Scientist: The target is a YcfA family protein from the Terrabacteria group: MSKREKLIKKMRENPKGIRFEEVDNLLVGIGFHRRQPRKGSSHYIYRMGPHKLVIKRENPVKPVYIKEAIEIIDLIEKGENLNE

The starting binder is a nanobody, numbered sequentially rather than by an antibody scheme: DVQLVESGGGLVQAGGSLRVSCAASGRTDSVVTYGWFRQAPGKEREFVAAIAVLTGSTYYADSVKGRFTISRDSAKNTVYLQMNSLKPEDTAVYYCAAIVNLYVKNRASPRSYNYWGQGTQVTVSS

Modelled complex:
Amino acid sequence: MSKREKLIKKMRENPKGIRFEEVDNLLVGIGFHRRQPRKGSSHYIYRMGPHKLVIKRENPVKPVYIKEAIEIIDLIEKGENLNE
Amino acid sequence: DVQLVESGGGLVQAGGSLRVSCAASGRTDSVVTYGWFRQAPGKEREFVAAIAVLTGSTYYADSVKGRFTISRDSAKNTVYLQMNSLKPEDTAVYYCAAIVNLYVKNRASPRSYNYWGQGTQVTVSS
């Protein structure tokens, strides 16, 4: 199981203890475009097509952000329907 | 770049089973979907099955649902297609393919796939 797959499994089964660097590398690596935070902000914005994800930089990342990341990944995959 | 090599094709009697394999190498960490397609003589390449790496979700063409199972062994970077209850109509060259962009329009379209193997022949005799 690759590092990416192990991280996804952990994010799904136990979203606690995920470091920001881990989720950031994952998102950029699968094609999200990361935008610089505005001055004074700790929130990073990730975009892929019409989809947007916002994650506050902190370690560990709060589970709510990890769950949202997984939901967006799943939504993007479902949006690429096999029976169009 | 991602390299895909299929194996395990052969001749099998109708009603029989066969498993084909796809060994992936190169920048496999970039792959988000593996798919199986097949092409019979004189026909267009047809979607068979796909597996999403990130979610583990599987997708099947209606013609193979309940008979074929796609799976993946991530430790070996190998994708499998278990084909049960084979019919002469399943005779084709089977191609492994890979998608490296999460945002794709249609996972059943060959145009969505960035990398392709050379194929393995599966022949089902009546």

Where do they meet?

Colleague: Binder Leu54 and Leu102 rest on the target's helical Ile30 and Ile73, with binder Val32 also touching Ile30. Binder Thr55 and Arg107 hydrogen-bond to target Glu77, and binder Tyr103 covers target Met48, Gly49 and Pro50. Every structure and binding verdict here comes from computation, not experiment.

Scientist: What happens with binder changes Ser30Arg in CDR1 and Tyr103Asn in CDR3?

Colleague: The modelled interaction gets weaker, though no reliable pose emerges. Ser30 only grazed target Arg4, while Tyr103 covered the Met48 patch. Losing that ring may matter, but the new contacts are unknown.

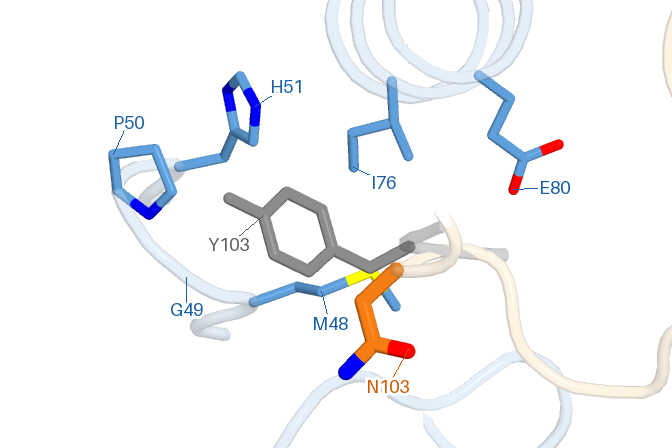
Tyr103Asn near target Met48, Gly49 and Pro50, with the old side chain gray, the new one orange and target residues blue. Here and below, any dashes link polar atoms that lie close in one sampled model; only those that persist from model to model count as bonds in the text.

Scientist: And Ala108Leu in CDR3?

Colleague: It weakens the modelled interaction, again with an uncertain pose. Ala108 had no stable target contact, so contacts offer no explanation.

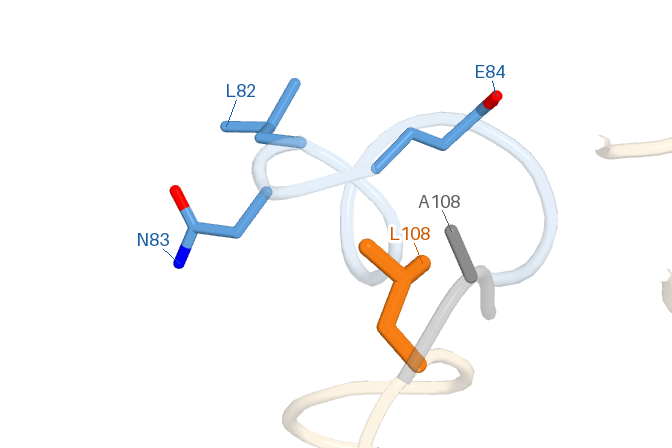
Ala108Leu near target Leu82, Asn83 and Glu84.

Scientist: What about Val32Phe in CDR1 with Thr55Ser in CDR2?

Colleague: The modelled interaction gets much stronger, making this the baseline. The phenyl ring keeps target Ile30 and also reaches Arg4. Ser55 retains the hydrogen bond to target Glu77, which gains backbone bonds from binder positions 54 and 55 and packing from binder Ala52. Dropping a methyl may let CDR2 settle closer, but the two changes share the credit.

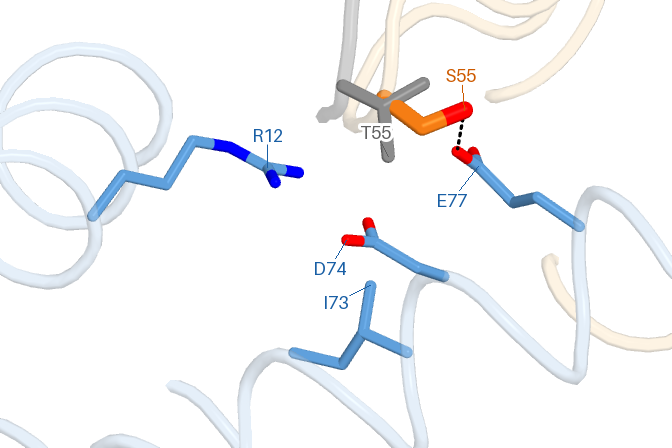
Thr55Ser near target Arg12, Asp74 and Glu77.

Scientist: Next, Leu54Asn and Ser55Lys, both in CDR2?

Colleague: That gives a weaker modelled interaction. Asn54 hydrogen-bonds to target Arg4 and Glu77 but gives up leucine's packing on Ile30 and Ile73. Lys55 forms a salt bridge with target Asp74 while losing serine's side-chain bond to Glu77. The new polar contacts apparently fail to compensate.

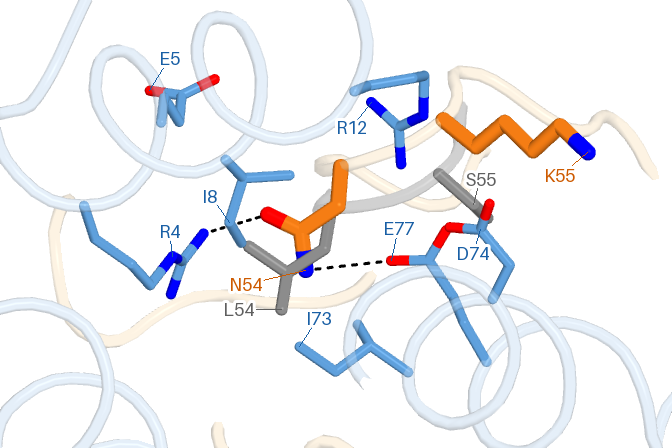
Leu54Asn and Ser55Lys near target Arg4, Ile73, Asp74 and Glu77.

Scientist: How do Phe32Met and Leu54Thr fare?

Colleague: The modelled interaction weakens sharply. Met32 holds target Ile30 but misses Arg4. Thr54 touches target Ile8 and bonds to Glu77, yet leaves Ile30 and Ile73, probably covering too little of that nonpolar surface.

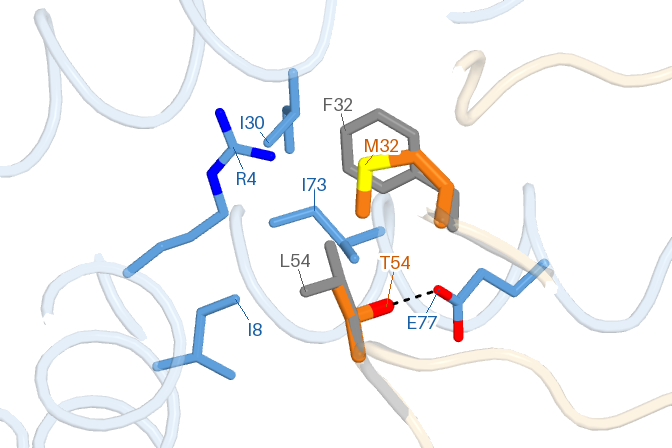
Leu54Thr and Phe32Met near target Arg4, Ile30 and Ile73.

Scientist: What does Ser57Trp do in CDR2?

Colleague: It strengthens the modelled interaction and joins the baseline. Serine hardly reached target Lys78, whereas tryptophan lies against it, plausibly because a broad ring suits lysine's long carbon chain. Binder Arg107 also gains a bond to the target's Ile76 backbone.

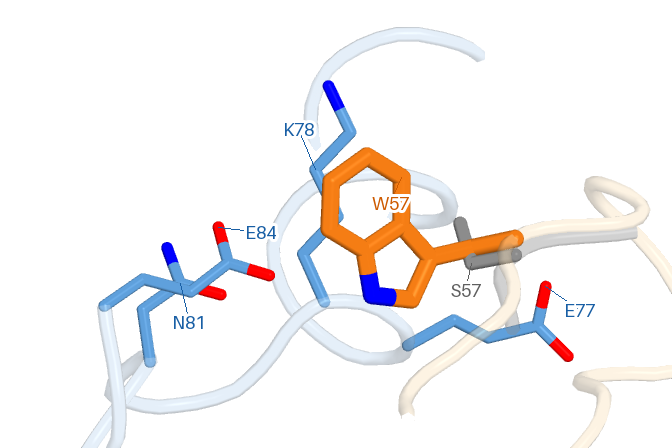
Ser57Trp near target Glu77 and Lys78.

Scientist: And Leu102Ile in CDR3?

Colleague: The modelled interaction is essentially unchanged, so Leu102 stays. Both isomers touch target Ile30, Met48, Ile76 and Glu77, suggesting that this patch tolerates either branching pattern.

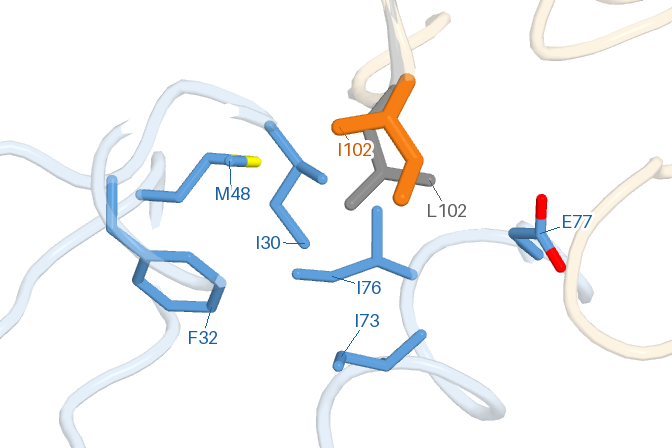
Leu102Ile near target Ile30, Met48, Ile76 and Glu77.

Scientist: Suppose the step combines Phe32Tyr and Tyr103Glu?

Colleague: Then the modelled interaction gets weaker. Tyr32 keeps its packing and adds a hydrogen bond to target Arg4. Glu103 retains target Met48 but loses Gly49, Pro50, His51 and Ile76, and sits near Glu80, where like charges probably repel.

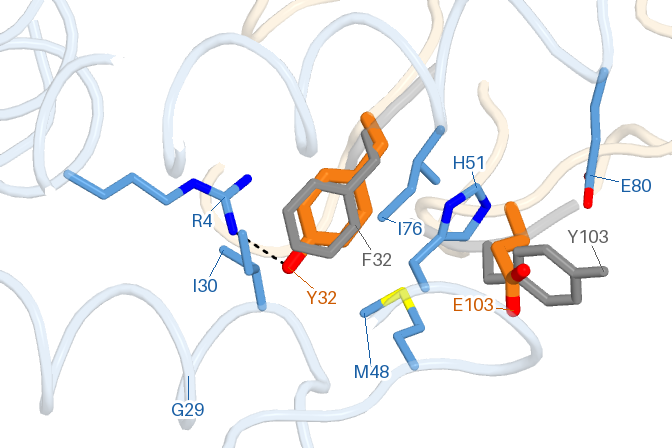
Tyr103Glu and Phe32Tyr near target Arg4, Met48 and Glu80.

Scientist: What follows from Tyr34Leu in CDR1 with Trp57Ser?

Colleague: A weaker modelled interaction. Neither residue at 34 makes lasting target contact, while Ser57 gives up the packing on target Lys78. That fits tryptophan's earlier benefit, though position 34 could act indirectly.

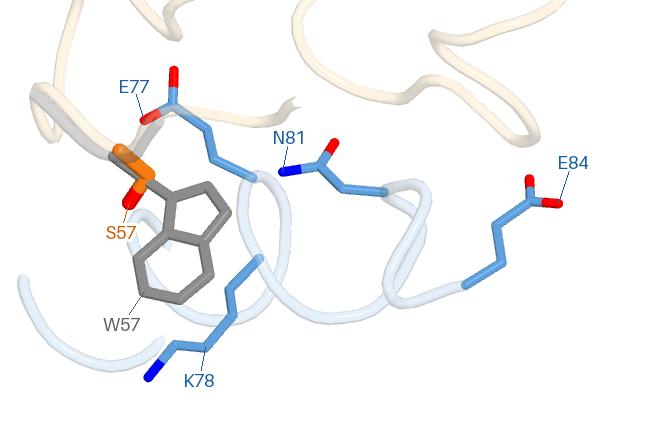
Trp57Ser near target Glu77 and Lys78.

Scientist: How about Ser55Ile with Tyr103Ser?

Colleague: The modelled interaction weakens. Ile55 touches target Arg12, Ile73, Asp74 and Glu77, but has no hydroxyl to bond with Glu77. Ser103 merely brushes the target's Met48 patch, which tyrosine covered. Either loss could contribute.

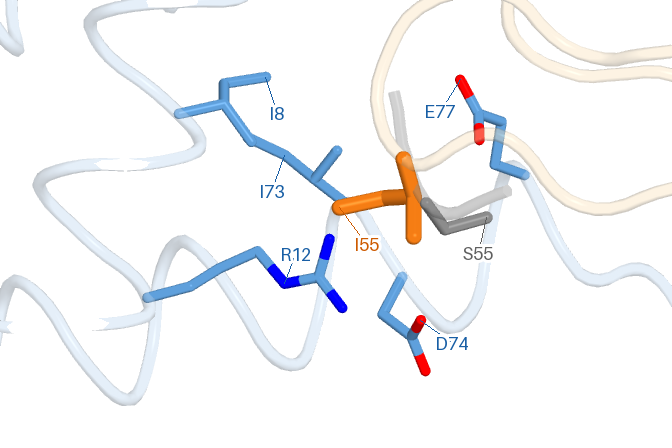
Ser55Ile near target Arg12, Ile73, Asp74 and Glu77.

Scientist: And Ser55Thr with Tyr103Trp?

Colleague: The modelled interaction becomes much weaker. Thr55 preserves the bonds to target Glu77, and Trp103 keeps tyrosine's contacts except target His51. However, binder Phe32 and Leu54 lose target Arg4, and Leu54 loses its backbone bond to Arg12. Extra bulk at either position may shift the fit.

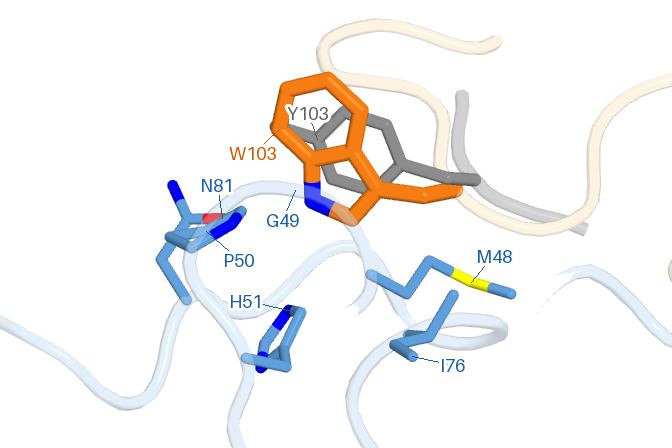
Tyr103Trp near target Met48, Pro50, His51 and Ile76.

Scientist: What about Lys105Tyr and Arg107Asn in CDR3?

Colleague: Together they weaken the modelled interaction. Position 105 only skims the target either way. Arg107 bonded to the backbone of target Ile76 and Glu77, whereas the shorter asparagine bonds to Asn81, seemingly a poorer anchor.

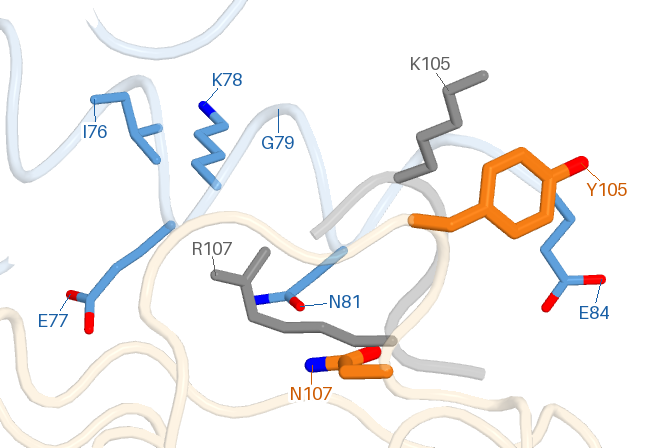
Arg107Asn and Lys105Tyr near target Ile76, Glu77 and Asn81.

Scientist: Then Phe32Tyr with Arg107Ile?

Colleague: The modelled interaction is far weaker. Tyr32 adds hydrogen bonds to target Arg4 and the Gly29 backbone. Ile107 makes a backbone bond with target Asn81, but its side chain cannot replace arginine's bonds to Ile76 and Glu77. That loss is a likely cause, although tyrosine may also carry a cost.

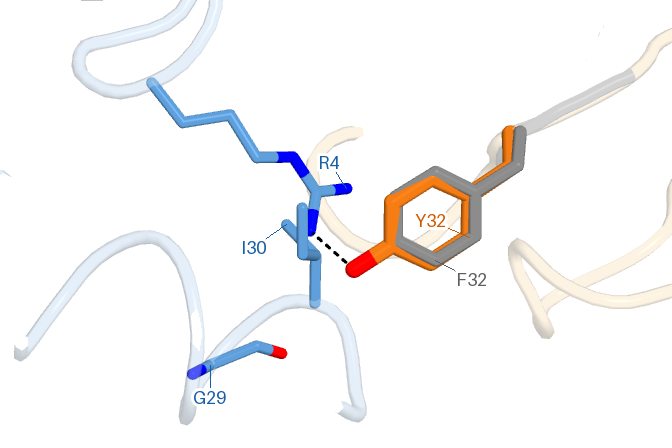
Phe32Tyr near target Arg4, Gly29 and Ile30.

Scientist: What comes of Asp29Asn in CDR1 with Ser55Glu?

Colleague: A much weaker modelled interaction. Position 29 keeps its backbone bond to target Arg4. Glu55 gains a salt bridge with target Arg12, but approaches the like-charged Asp74 and loses serine's side-chain bond to Glu77. Binder Leu54 also loses target Arg12 and Ile73, so the acid may be displacing the loop.

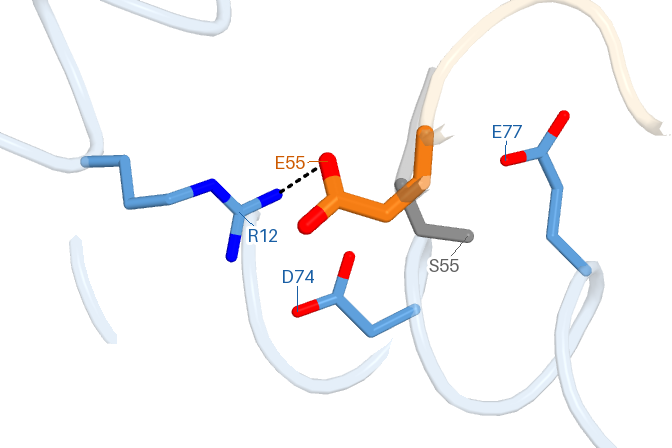
Ser55Glu near target Arg12, Asp74 and Glu77.

Scientist: How do Leu54Trp and Trp57Gln compare with the baseline?

Colleague: They weaken the modelled interaction considerably. Trp54 keeps target Ile30 and Ile73 and reaches Ile8, but loses the backbone bond to Arg12. Gln57 scarcely meets target Lys78. Crowding at 54 and lost packing at 57 are both plausible.

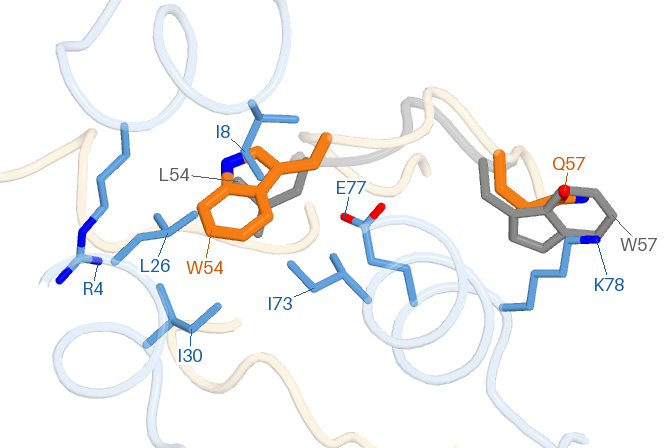
Leu54Trp and Trp57Gln near target Ile8, Ile30, Ile73 and Lys78.

Scientist: And Tyr103Ser with Arg107Pro?

Colleague: The modelled interaction gets far weaker. Ser103 has no persistent hold on the target's Met48 patch. Proline touches target Asn81 but cannot donate arginine's hydrogen bonds, so CDR3 appears to lose two anchors.

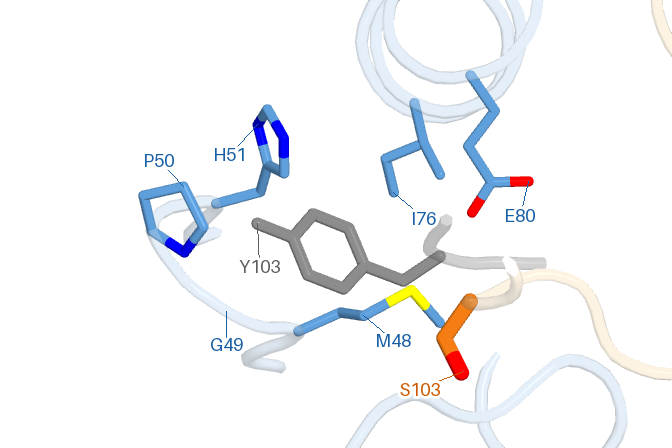
Tyr103Ser near target Met48, Gly49, Pro50 and His51.

Scientist: What about Ser55Glu with Tyr59Trp in CDR2?

Colleague: Here the modelled interaction weakens greatly. Trp59 reaches target Lys78, where tyrosine only grazed Leu82. Glu55 again pairs with target Arg12 beside Asp74, and binder Leu54 comes off Ile30 and Ile73. The repeated pattern points toward glutamate without isolating it.

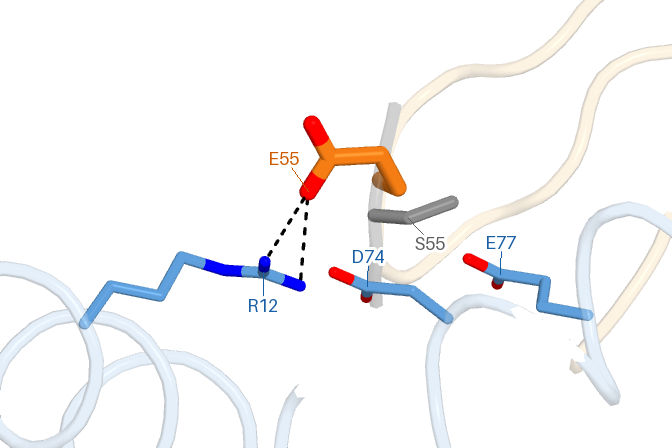
Ser55Glu near target Arg12, Asp74 and Glu77.

Scientist: And Trp57Asp alone?

Colleague: It leaves the modelled interaction weaker. Despite its opposite charge, aspartate hardly contacts target Lys78, and binder Leu54 and Tyr103 lose some packing. Ring surface seems more useful here than a short acid.

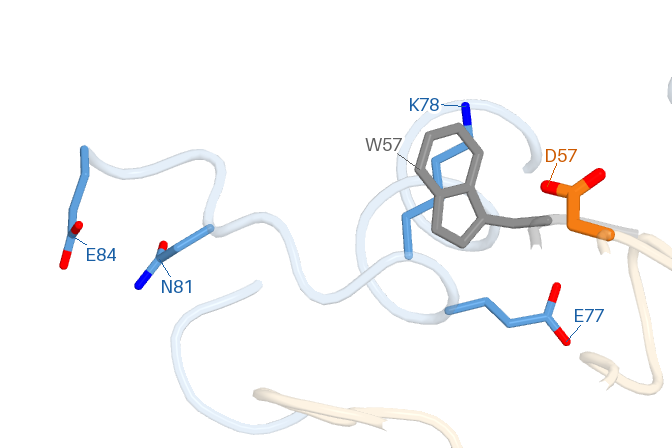
Trp57Asp near target Glu77 and Lys78.

Scientist: What happens with Tyr59Asn and Leu102Phe?

Colleague: The modelled interaction gets stronger, and both enter the baseline. Phe102 keeps leucine's contacts and adds target Ile73, while binder Ser55 gains packing on target Asp74 and Glu77. Asn59, like tyrosine, only brushes target Leu82. Fuller coverage by the ring is the likelier explanation, but neither change appears alone.

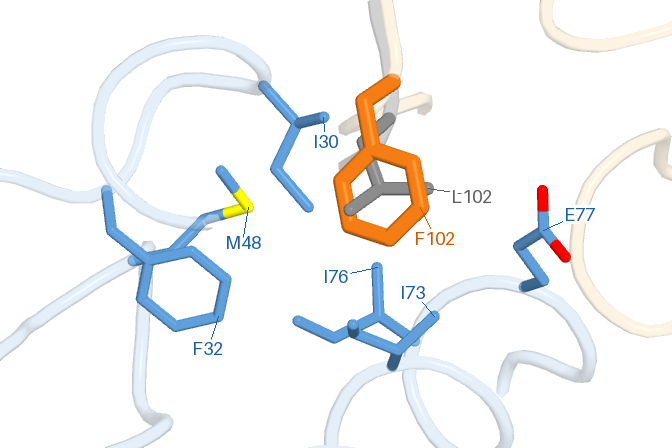
Leu102Phe near target Ile30, Met48, Ile73 and Ile76.

Scientist: Which design is best overall?

Colleague: That one, carrying Val32Phe, Thr55Ser, Ser57Trp, Tyr59Asn and Leu102Phe. Its modelled interaction is much stronger than the starting design's, and its interface is confidently predicted. Its sequence is: DVQLVESGGGLVQAGGSLRVSCAASGRTDSVFTYGWFRQAPGKEREFVAAIAVLSGWTNYADSVKGRFTISRDSAKNTVYLQMNSLKPEDTAVYYCAAIVNFYVKNRASPRSYNYWGQGTQVTVSS

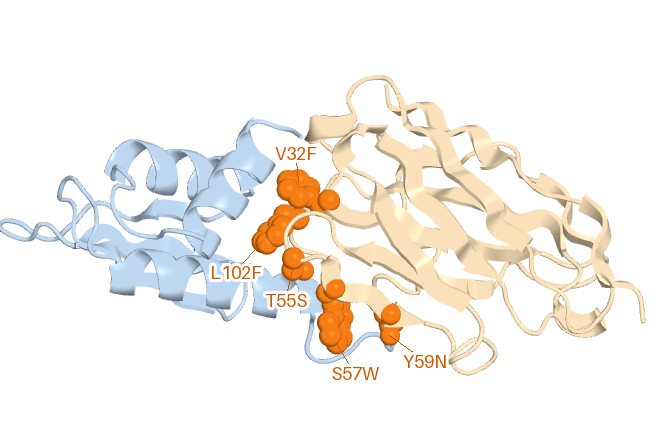
The final complex, with the target pale blue, the binder pale orange and side chains that differ from the start as orange spheres.

Scientist: So what does this target want from a binder?

Colleague: The predictions favor nonpolar coverage of target Ile30, Met48, Ile73 and Ile76, alongside hydrogen bonds to Glu77. On the binder, that means phenylalanine at 32 and 102, leucine at 54 and tyrosine at 103. A small serine at 55 bonds to target Glu77, arginine at 107 reaches that residue's backbone, and tryptophan at 57 lies on Lys78. Binder Arg72 keeps its salt bridge with target Glu5.

The predictions disfavor trading this packing for short polar side chains, replacing binder Arg107, or placing acids at binder 55 and 103, near target Asp74 and Glu80. Designs with larger residues at 55, or tryptophan at 54 or 103, also fare worse. Most of these preferences come from paired changes, so the evidence for an individual side chain is clearest for the ring at 57.